The target is a thioesterase domain-containing protein from Planctomycetota, and the binder is a minibinder of 81 residues. Every structure here is modelled, and each call of stronger or weaker binding is a prediction computed from the modelled interface, not a measurement.

Target sequence: MAFEIDLPVRFDDVDAAGVVYYPRLLDMCHLAFEDLFSARGPVPYHELFIDQKVGFPTRSVEAEFHSPVEYQGHITIRLSTYEIGLRSVRFLFEGTQNGVNCFSAKIGKVCCTLGPGNKFEVIEIPESVRKMLASLESAS

Starting design: MSEKELAEKSIKSFFRLFGFSKEDVPKDLYDKFLELHIKVGPLIKKLKISFDDDDDDYTQESFVKMVKKQIKTLKEELKKQ

Folding the sequences together gives this model.
């Protein structure tokens, strides 16, 4: 079952033409990713990261920007998983504003632990997180 | 905000999503990446950025390699304009 949130489009998100610049759209995808953990567990993302020293840094982005996201109201971000590996997961993010499909982004993340000196080491996705991610998988 | 300011904010945010910062790449490489983003960024309709599939390590060296690859991609995109 896909996950959705609405995010406000703010003044600092837009350029002089009143259009959201694409890296900010990717930041909004990350906000949706964090909120997913708050909504569906197993724990809030900050607890996973700070207390358990487990994170999901981005490894790949493949995005298409179909229509500009404008400085008005909100954008809806829909998040699902389409591929779950042993140590990696691929998400599909879809941004919609006022019924218009504005962008899609396929974002690959790897599961890492924070080692000594704040170094990332790639690890297997914990089972509880894997179960939550599998619940987001797109049905055909 | 100015085109340069927006691009710099955007690149900082972009690096952070991958777990890195401006200081993790050589200055000349960062400056080239910024220059290309100012020229091409507003025109991008498709974006494809990734670490190499064979790089299982999540290291500064792997990130620098990715940035170099993206610079080549942005240069090609600029030529199509």
């Amino acid at each position: 079952m896909a996950f959705e949130i609405d995010l406000p489009v703010r003044f600092d998100d837009v350029d002089a033409a009143g259009v959201v610049y694409y890296p900010r759209l990717l930041d909004m995808c990350h906000l949706a990713f964090e909120d997913l953990f708050s909504a569906r567990g197993p724990v809030p993302y900050h607890e996973l990261f700070i207390d358990q020293k487990v994170g999901f840094p981005t490894r790949s982005v493949e995005a298409e920007f179909h229509s500009p996201v404008e400085y008005q109201g909100h954008i809806t971000i829909r998040l699902s998983t389409y591929e779950i590996g042993l140590r990696s997961v691929r998400f599909l993010f879809e941004g919609t504003q006022n019924g218009v499909n504005c962008f899609s982004a396929k974002i690959g993340k790897v599961c890492c632990t924070l080692g000594p000196g704040n170094k990332f080491e790639v690890i297997e996705i914990p089972e509880s997180v894997r179960k939550m991610l599998a619940s987001l998988e797109s049905a055909s | 905000m100015s085109e340069k300011e927006l691009a710099e904010k955007s690149i900082k945010s972009f690096f952070r999503l991958f777990g890195f910062s401006k200081e993790d790449v050589p200055k000349d490489l960062y400056d080239k990446f910024l220059e290309l983003h100012i020229k091409v960024g507003p025109l991008i309709k498709k974006l494809k950025i990734s670490f190499d599939d064979d790089d299982d390590d999540y290291t500064q060296e792997s990130f620098v390699k990715m940035v170099k690859k993206q610079i080549k991609t942005l240069k090609e995109e600029l030529k199509k304009q």

The starting design meets the target mainly through its first helix, its one strand and the loop after that strand. On helix 1, Leu6 and Ser10 lie against the target's Tyr21, Ser13 hydrogen-bonds to Asp27, Leu17 rests on Leu26 and His30, and Phe18 covers Thr58 and Arg59. On helix 2, His37 meets Tyr22 and Pro42 meets Tyr21. The strand region runs along a target strand, with backbone hydrogen bonds pairing Lys45 with Phe65, Leu47 with Ala63, Ile49 with Val61 and Phe51 with Arg59. In the following loop, Tyr58 nestles among Pro57, Thr58, Val110 and Phe120. Each step below mutates the parent, meaning the best design so far, and its mutations are kept only if the variant is predicted to bind better.

The first step combines L6V, L17N and D55R on the binder; predicted affinity decreases relative to the parent, which stays in place. In the parent, Leu6 touches Asp15 and Tyr21, and Val6 holds neither. Asn17 keeps the backbone hydrogen bonds to Thr58 but loses the contact with Leu26 and His30. Position 55, in the loop, loses its backbone hydrogen bond to Arg59. A likely reason is that the smaller Val6 and the short, polar Asn17 leave nonpolar contacts unreplaced, though the three effects cannot be separated.

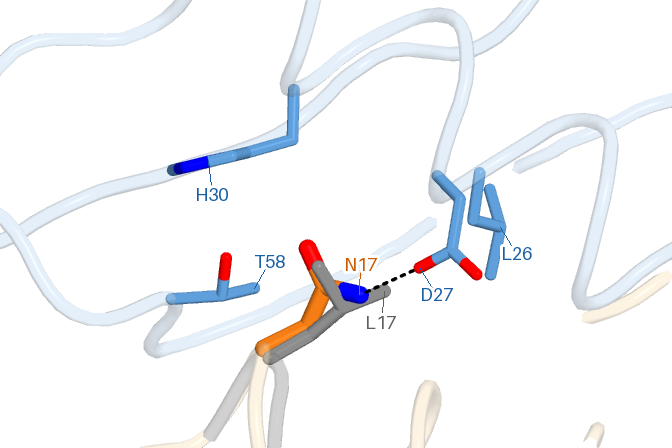
Close-up of L17N, with the old side chain gray, the new one orange and the target's Leu26, Asp27, His30 and Thr58 blue. Here and below, any dashes link polar atoms that lie close in one sampled model; the text follows the consensus of the predictions, so the two can differ.

The next step carries M1H, F18Q and D55E. Predicted affinity for the target, set against the parent, is lower, and the parent is unchanged. His1 gains a hydrogen bond to Asp12 and a contact with Phe11 near the start of the target chain. On helix 1, Phe18 lies over Thr58 and Arg59, whereas Gln18 keeps only Thr58. Glu55 merely grazes Arg59, and Leu17 and His37 also lose contacts. Gln is polar and lacks the aromatic ring, which may explain the thinner cover at position 18.

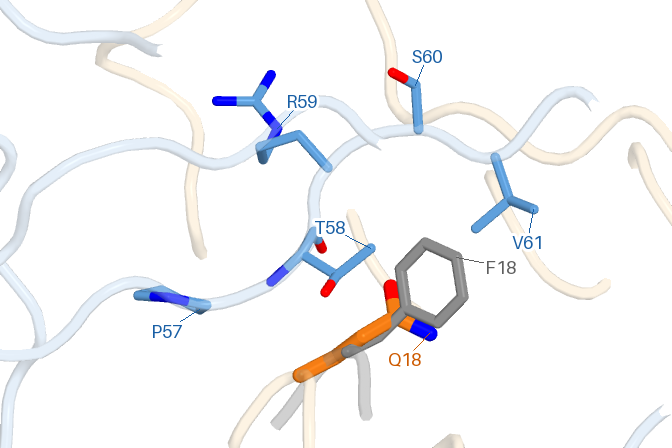
Close-up of F18Q beside the target's Pro57, Thr58, Arg59, Ser60 and Val61.

The third step brings P42I, K48A and D55E together. Versus the parent, this variant is probably a much weaker binder, and none of the three is kept. Ile42, on helix 2, still sits against Tyr21 as Pro42 does, and Ala48 grazes Val61 and Glu62 on the strand just as Lys48 does. Position 55 again loses its bond to Arg59, while Leu17 gives up His30 and Phe18 gives up Arg59. These modest losses do not account for so large a predicted drop.

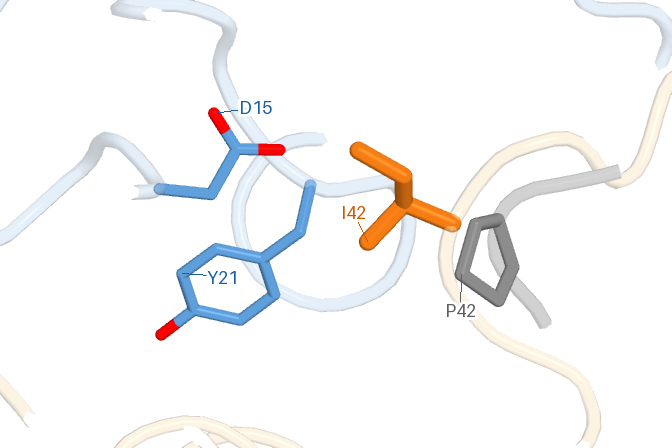
Close-up of P42I beside the target's Asp15 and Tyr21.

In the fourth step, L17F, D53Y and D57G are made on the binder; predicted affinity falls far below the parent's, so the parent stands. Phe17 reaches Leu26, Thr58 and Val61, but the contact with His30 and the backbone hydrogen bonds to Thr58 disappear. In the loop, Tyr53 gains a contact with Arg59 and Gly57 has none that lasts. The whole binder shifts on the target, and Leu6, Phe18 and Ser50 each lose a contact. The larger aromatic ring at position 17 may not fit the original placement, although the other mutations could contribute to the shift.

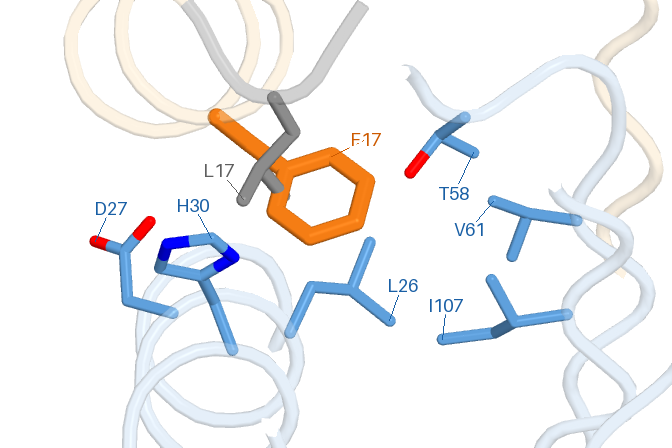
Close-up of L17F beside the target's Leu26, Asp27, His30, Thr58, Val61 and Ile107.

The fifth step pairs another change at position 17 with two elsewhere: L17K, G19R and K45I. Predicted affinity compared with the parent is lower, and the parent remains. Lys17 forms a salt bridge with Asp27 and keeps His30, but loses Leu26 and one of the backbone hydrogen bonds to Thr58. Arg19, at the end of helix 1, settles against Pro57 and Phe120, while Ile45 keeps the backbone pairing with Phe65. Opposite charges suit Lys17 and Asp27, so the contacts do not show which mutation is costly.

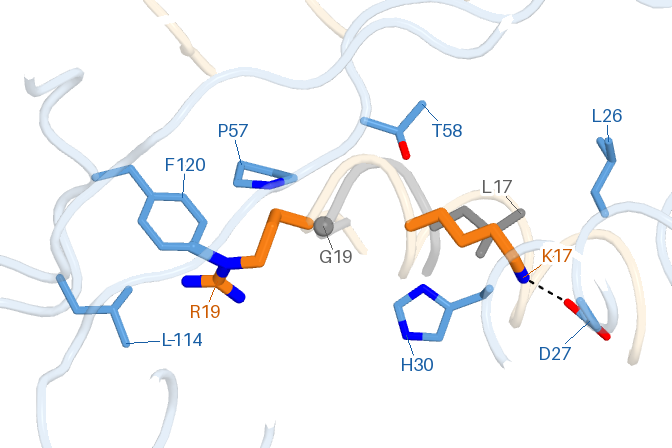
Close-up of L17K and G19R beside the target's Leu26, Asp27, His30, Pro57, Thr58, Leu114 and Phe120.

Step six places S13H, F14L and F18E along helix 1. Versus the parent, the variant is probably a far weaker binder, and the parent is retained. Before the change, Ser13 hydrogen-bonds to Asp27, Phe14 brushes Leu26, and Phe18 covers Thr58 and Arg59. Afterwards the model finds no reliable placement for the binder, so no new contacts can be read. One possible reason is that F18E puts a charge where an aromatic side chain had lain, but the step cannot isolate it.

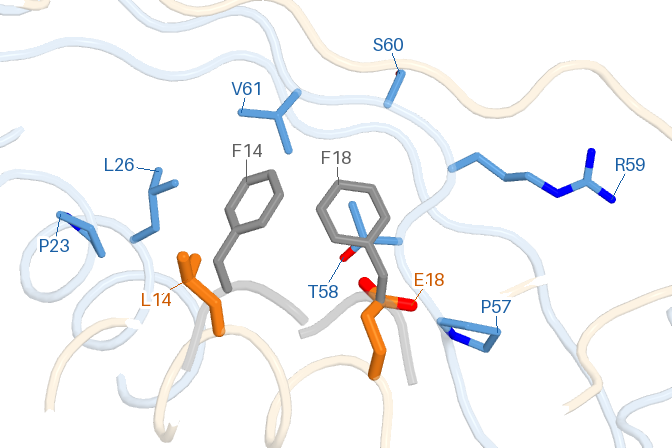
Close-up of F18E and F14L beside the target's Pro23, Leu26, Pro57, Thr58, Arg59, Ser60 and Val61.

Step seven tests a single mutation, P42V, on the binder; predicted affinity drops far below the parent's, and Pro42 stays. In the parent, Pro42 rests against Tyr21 from helix 2. With Val42 the model no longer settles on a trustworthy arrangement. Valine is also nonpolar and of similar size, so the contacts offer no clear reason, but here the predicted loss belongs to this mutation alone.

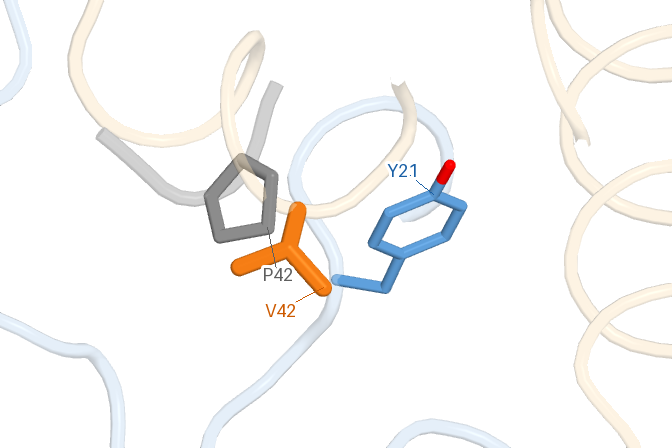
Close-up of P42V beside the target's Tyr21.

The eighth step applies A7L, F14G and F18L to helix 1. Predicted affinity, measured against the parent, is far lower, and the mutations are dropped. Leu7 gains Tyr21 and Pro23, and nearby Glu3 picks up a hydrogen bond to Tyr21. Gly14 has no lasting contact, Leu18 keeps Thr58 but not Arg59, and Leu17 loses Leu26 and its backbone hydrogen bond to Thr58. The likely cost is the removal of two aromatic side chains, which the gains around Tyr21 do not appear to offset.

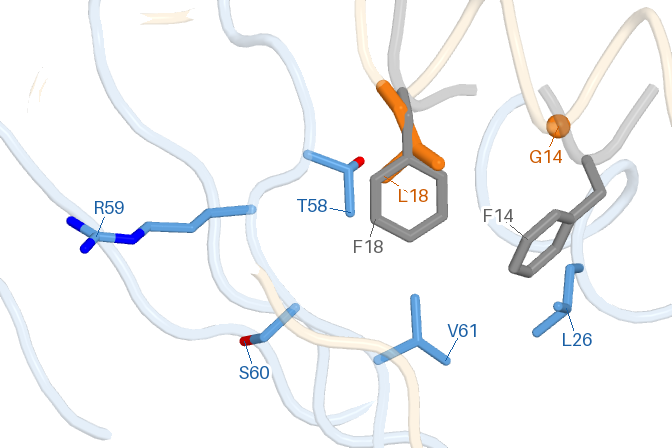
Close-up of F18L and F14G beside the target's Leu26, Thr58, Arg59, Ser60 and Val61.

Step nine again tests one mutation, I49Y. Versus the parent, this variant is probably the weaker binder, so Ile49 is kept. The residue lies on the strand, and its backbone pairing with Val61 survives the change. Phe14 even gains a contact with Leu26. The listed contacts do not explain the decline; the greater bulk of tyrosine is one possible cause.

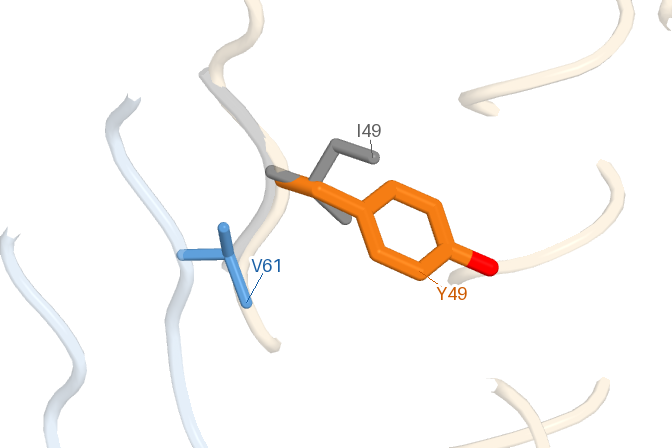
Close-up of I49Y beside the target's Val61.

Step ten introduces K9R, K48V and Y58H on the binder; predicted affinity increases relative to the parent, and all three mutations carry forward. Arg9, on helix 1, comes near Arg24, a like charge, and Val48 grazes Val61 and Glu62 as Lys48 does. In the loop, Tyr58 touches Pro57, Thr58, Val110 and Phe120 and hydrogen-bonds to the backbone of Thr58. His58 keeps Pro57 and Phe120, and adds contact and a hydrogen bond with Arg59. Phe20 also gains Phe120. The smaller aromatic ring of histidine may suit this site, but the gain is shared among three mutations.

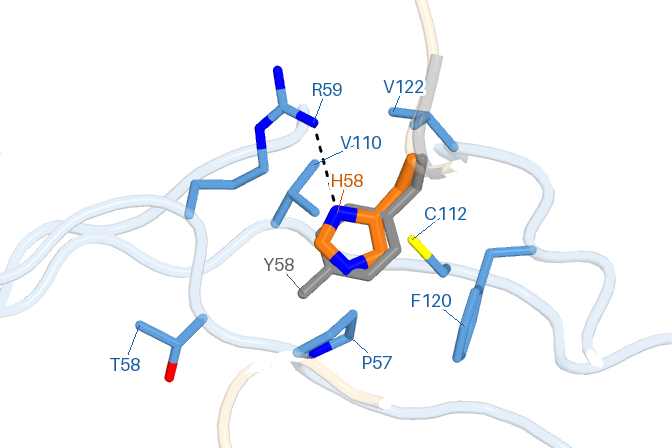
Close-up of Y58H beside the target's Pro57, Thr58, Arg59, Val110, Cys112, Phe120 and Val122.

On this new parent, the eleventh step makes H37E, F51Y and H58N. Predicted affinity relative to the parent is far lower, and the parent holds. His37 contacts and hydrogen-bonds to both Tyr21 and Tyr22, while Glu37 only brushes Tyr22. Tyr51 preserves the contact and backbone pairing with Arg59. Asn58 keeps Pro57, Phe120 and the hydrogen bond to Arg59, but Phe20 loses Phe120. The drop may reflect the loss of aromatic rings at 37 and 58, with neither singled out.

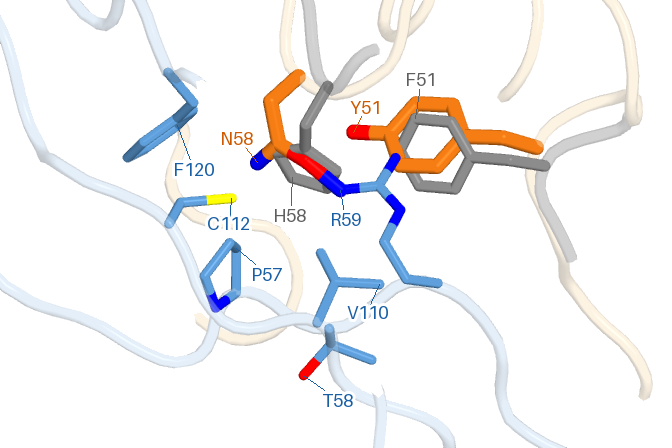
Close-up of H58N and F51Y beside the target's Pro57, Thr58, Arg59, Val110, Cys112 and Phe120.

Step twelve joins L17H, P42I and L47M. Versus the parent, the variant is probably a much weaker binder, and the parent is unchanged. His17 keeps Leu26, His30 and the backbone bonds to Thr58, and adds a hydrogen bond to Asp27. Ile42 still meets Tyr21, and Met47, on the strand, keeps Tyr22 and gains Leu26. The only listed loss is a backbone hydrogen bond from His37 to Tyr21, so the contacts do not explain the size of the decline.

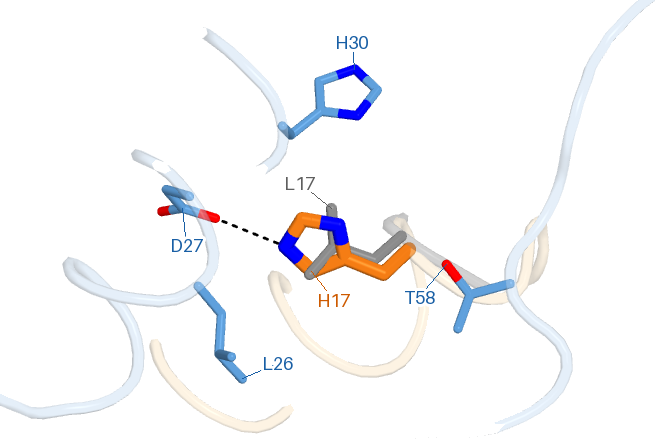
Close-up of L17H beside the target's Leu26, Asp27, His30 and Thr58.

Step thirteen sets F20W, D24T and P42L on the binder; predicted affinity falls far below the parent's, and nothing is carried forward. In the parent, Phe20 touches Phe120, Asp24 has no lasting contact and Pro42 lies against Tyr21. The variant gives no dependable placement on the target, so its contacts cannot supply a reason or separate the three mutations.

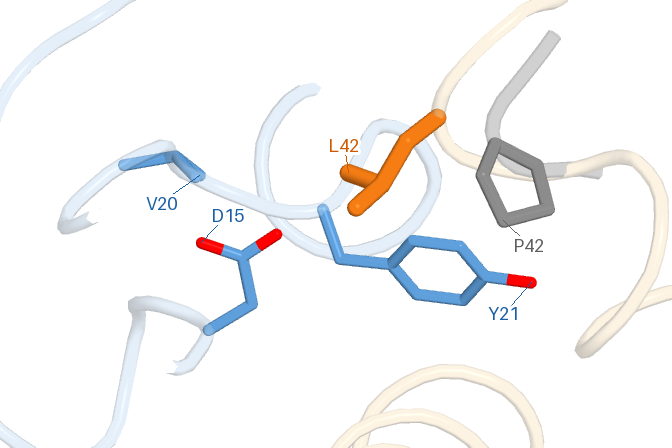
Close-up of P42L beside the target's Asp15, Val20 and Tyr21.

Step fourteen alters helix 1 with L6F, S10D and F14Y. Predicted affinity compared with the parent is higher, and all three mutations are carried forward. Phe6 loses the contacts that Leu6 makes with Asp15 and Tyr21. Asp10 stays against Tyr21 and Pro23, as Ser10 does. Tyr14 keeps Leu26 and adds Tyr22, to which Gln70 on helix 3 now hydrogen-bonds. Tyr14 keeps an aromatic ring while adding a polar group, which may suit this mixed surface, but the gain belongs to the set.

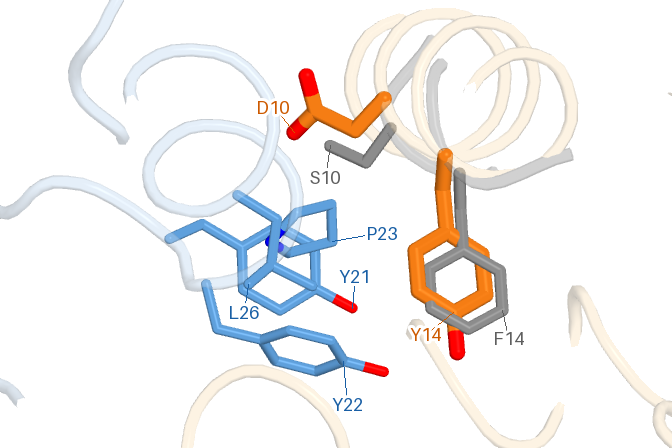
Close-up of S10D and F14Y beside the target's Tyr21, Tyr22, Pro23 and Leu26.

Step fifteen returns to position 17 with L17K alone. Versus the parent, the variant is probably the stronger binder, and Lys17 is carried forward. Leu17 rests on Leu26 and His30; Lys17 gives up Leu26 but keeps His30 and both backbone hydrogen bonds to Thr58. It also forms a salt bridge with Asp27, to which Ser13 now hydrogen-bonds. The pairing of opposite charges is the likely benefit, this time without G19R or K45I alongside.

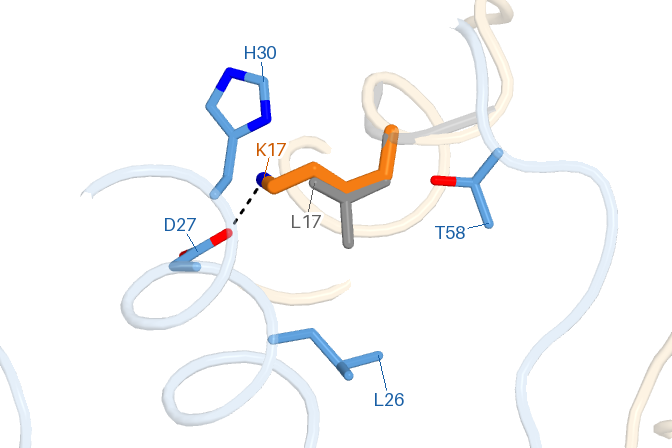
Close-up of L17K beside the target's Leu26, Asp27, His30 and Thr58.

Step sixteen makes L47V on the binder; predicted affinity decreases relative to the parent, and Leu47 remains. Leu47 touches Tyr22, Val61 and Phe65 from the strand, while Val47 loses Val61 but keeps the backbone pairing with Ala63. Tyr14 and Gln70 both lose their contacts with Tyr22, and a new salt bridge between Lys46 and Glu64 does not appear to compensate. Valine's smaller side chain probably fills the site less well.

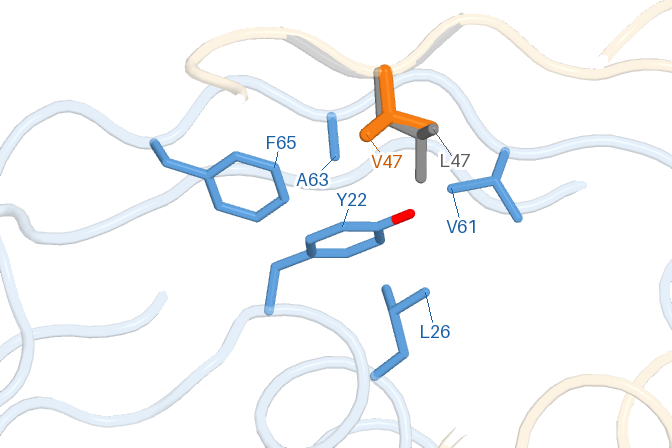
Close-up of L47V beside the target's Tyr22, Leu26, Val61, Ala63 and Phe65.

The overall best is therefore the design from step fifteen, predicted to bind far better than the starting design. It carries L6F, K9R, S10D, F14Y, L17K, K48V and Y58H. Whether it binds in reality is unknown.

Final design: MSEKEFAERDIKSYFRKFGFSKEDVPKDLYDKFLELHIKVGPLIKKLVISFDDDDDDHTQESFVKMVKKQIKTLKEELKKQ

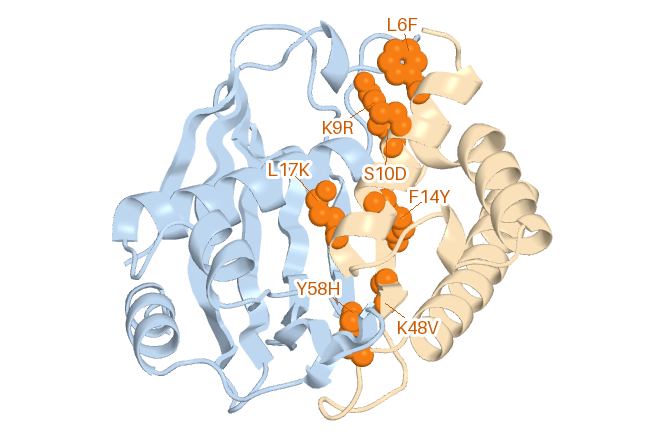
The whole final complex, with the target pale blue, the binder pale orange and the side chains that differ from the start shown as orange spheres.

Taken together, the predictions favor a binder that meets this target with helix 1, the strand and the loop after it. Position 17 favors lysine, whose charge answers Asp27 while the backbone holds Thr58; Asn, Phe and His appear there only in weaker combinations, and Lys itself fell short when joined by G19R and K45I. Nearby, Ser13 also bonds to Asp27. Aromatic side chains look useful at 14, against Tyr22 and Leu26, and at 18, against Thr58, although their replacements were never tested alone.

On the strand, nonpolar side chains of the right size matter: Leu47 is favored over Val and Ile49 over Tyr, each in a single-mutation test. Backbone pairing alone is not enough, since both weaker variants keep it. At 58, histidine sits well among Pro57, Arg59, Cys112 and Phe120, and at 37 it meets Tyr21 and Tyr22, though the evidence at both comes from combined mutations.

Pro42 is the position to leave alone. Val by itself is predicted to be far weaker, and Ile and Leu appear only in combinations that fare equally badly, even where contact with Tyr21 survives. The predictions also advise against trading the aromatic residue at 18 for a polar, charged or smaller one, and against judging a mutation by its new contacts alone, because several variants gain contacts and still rank lower.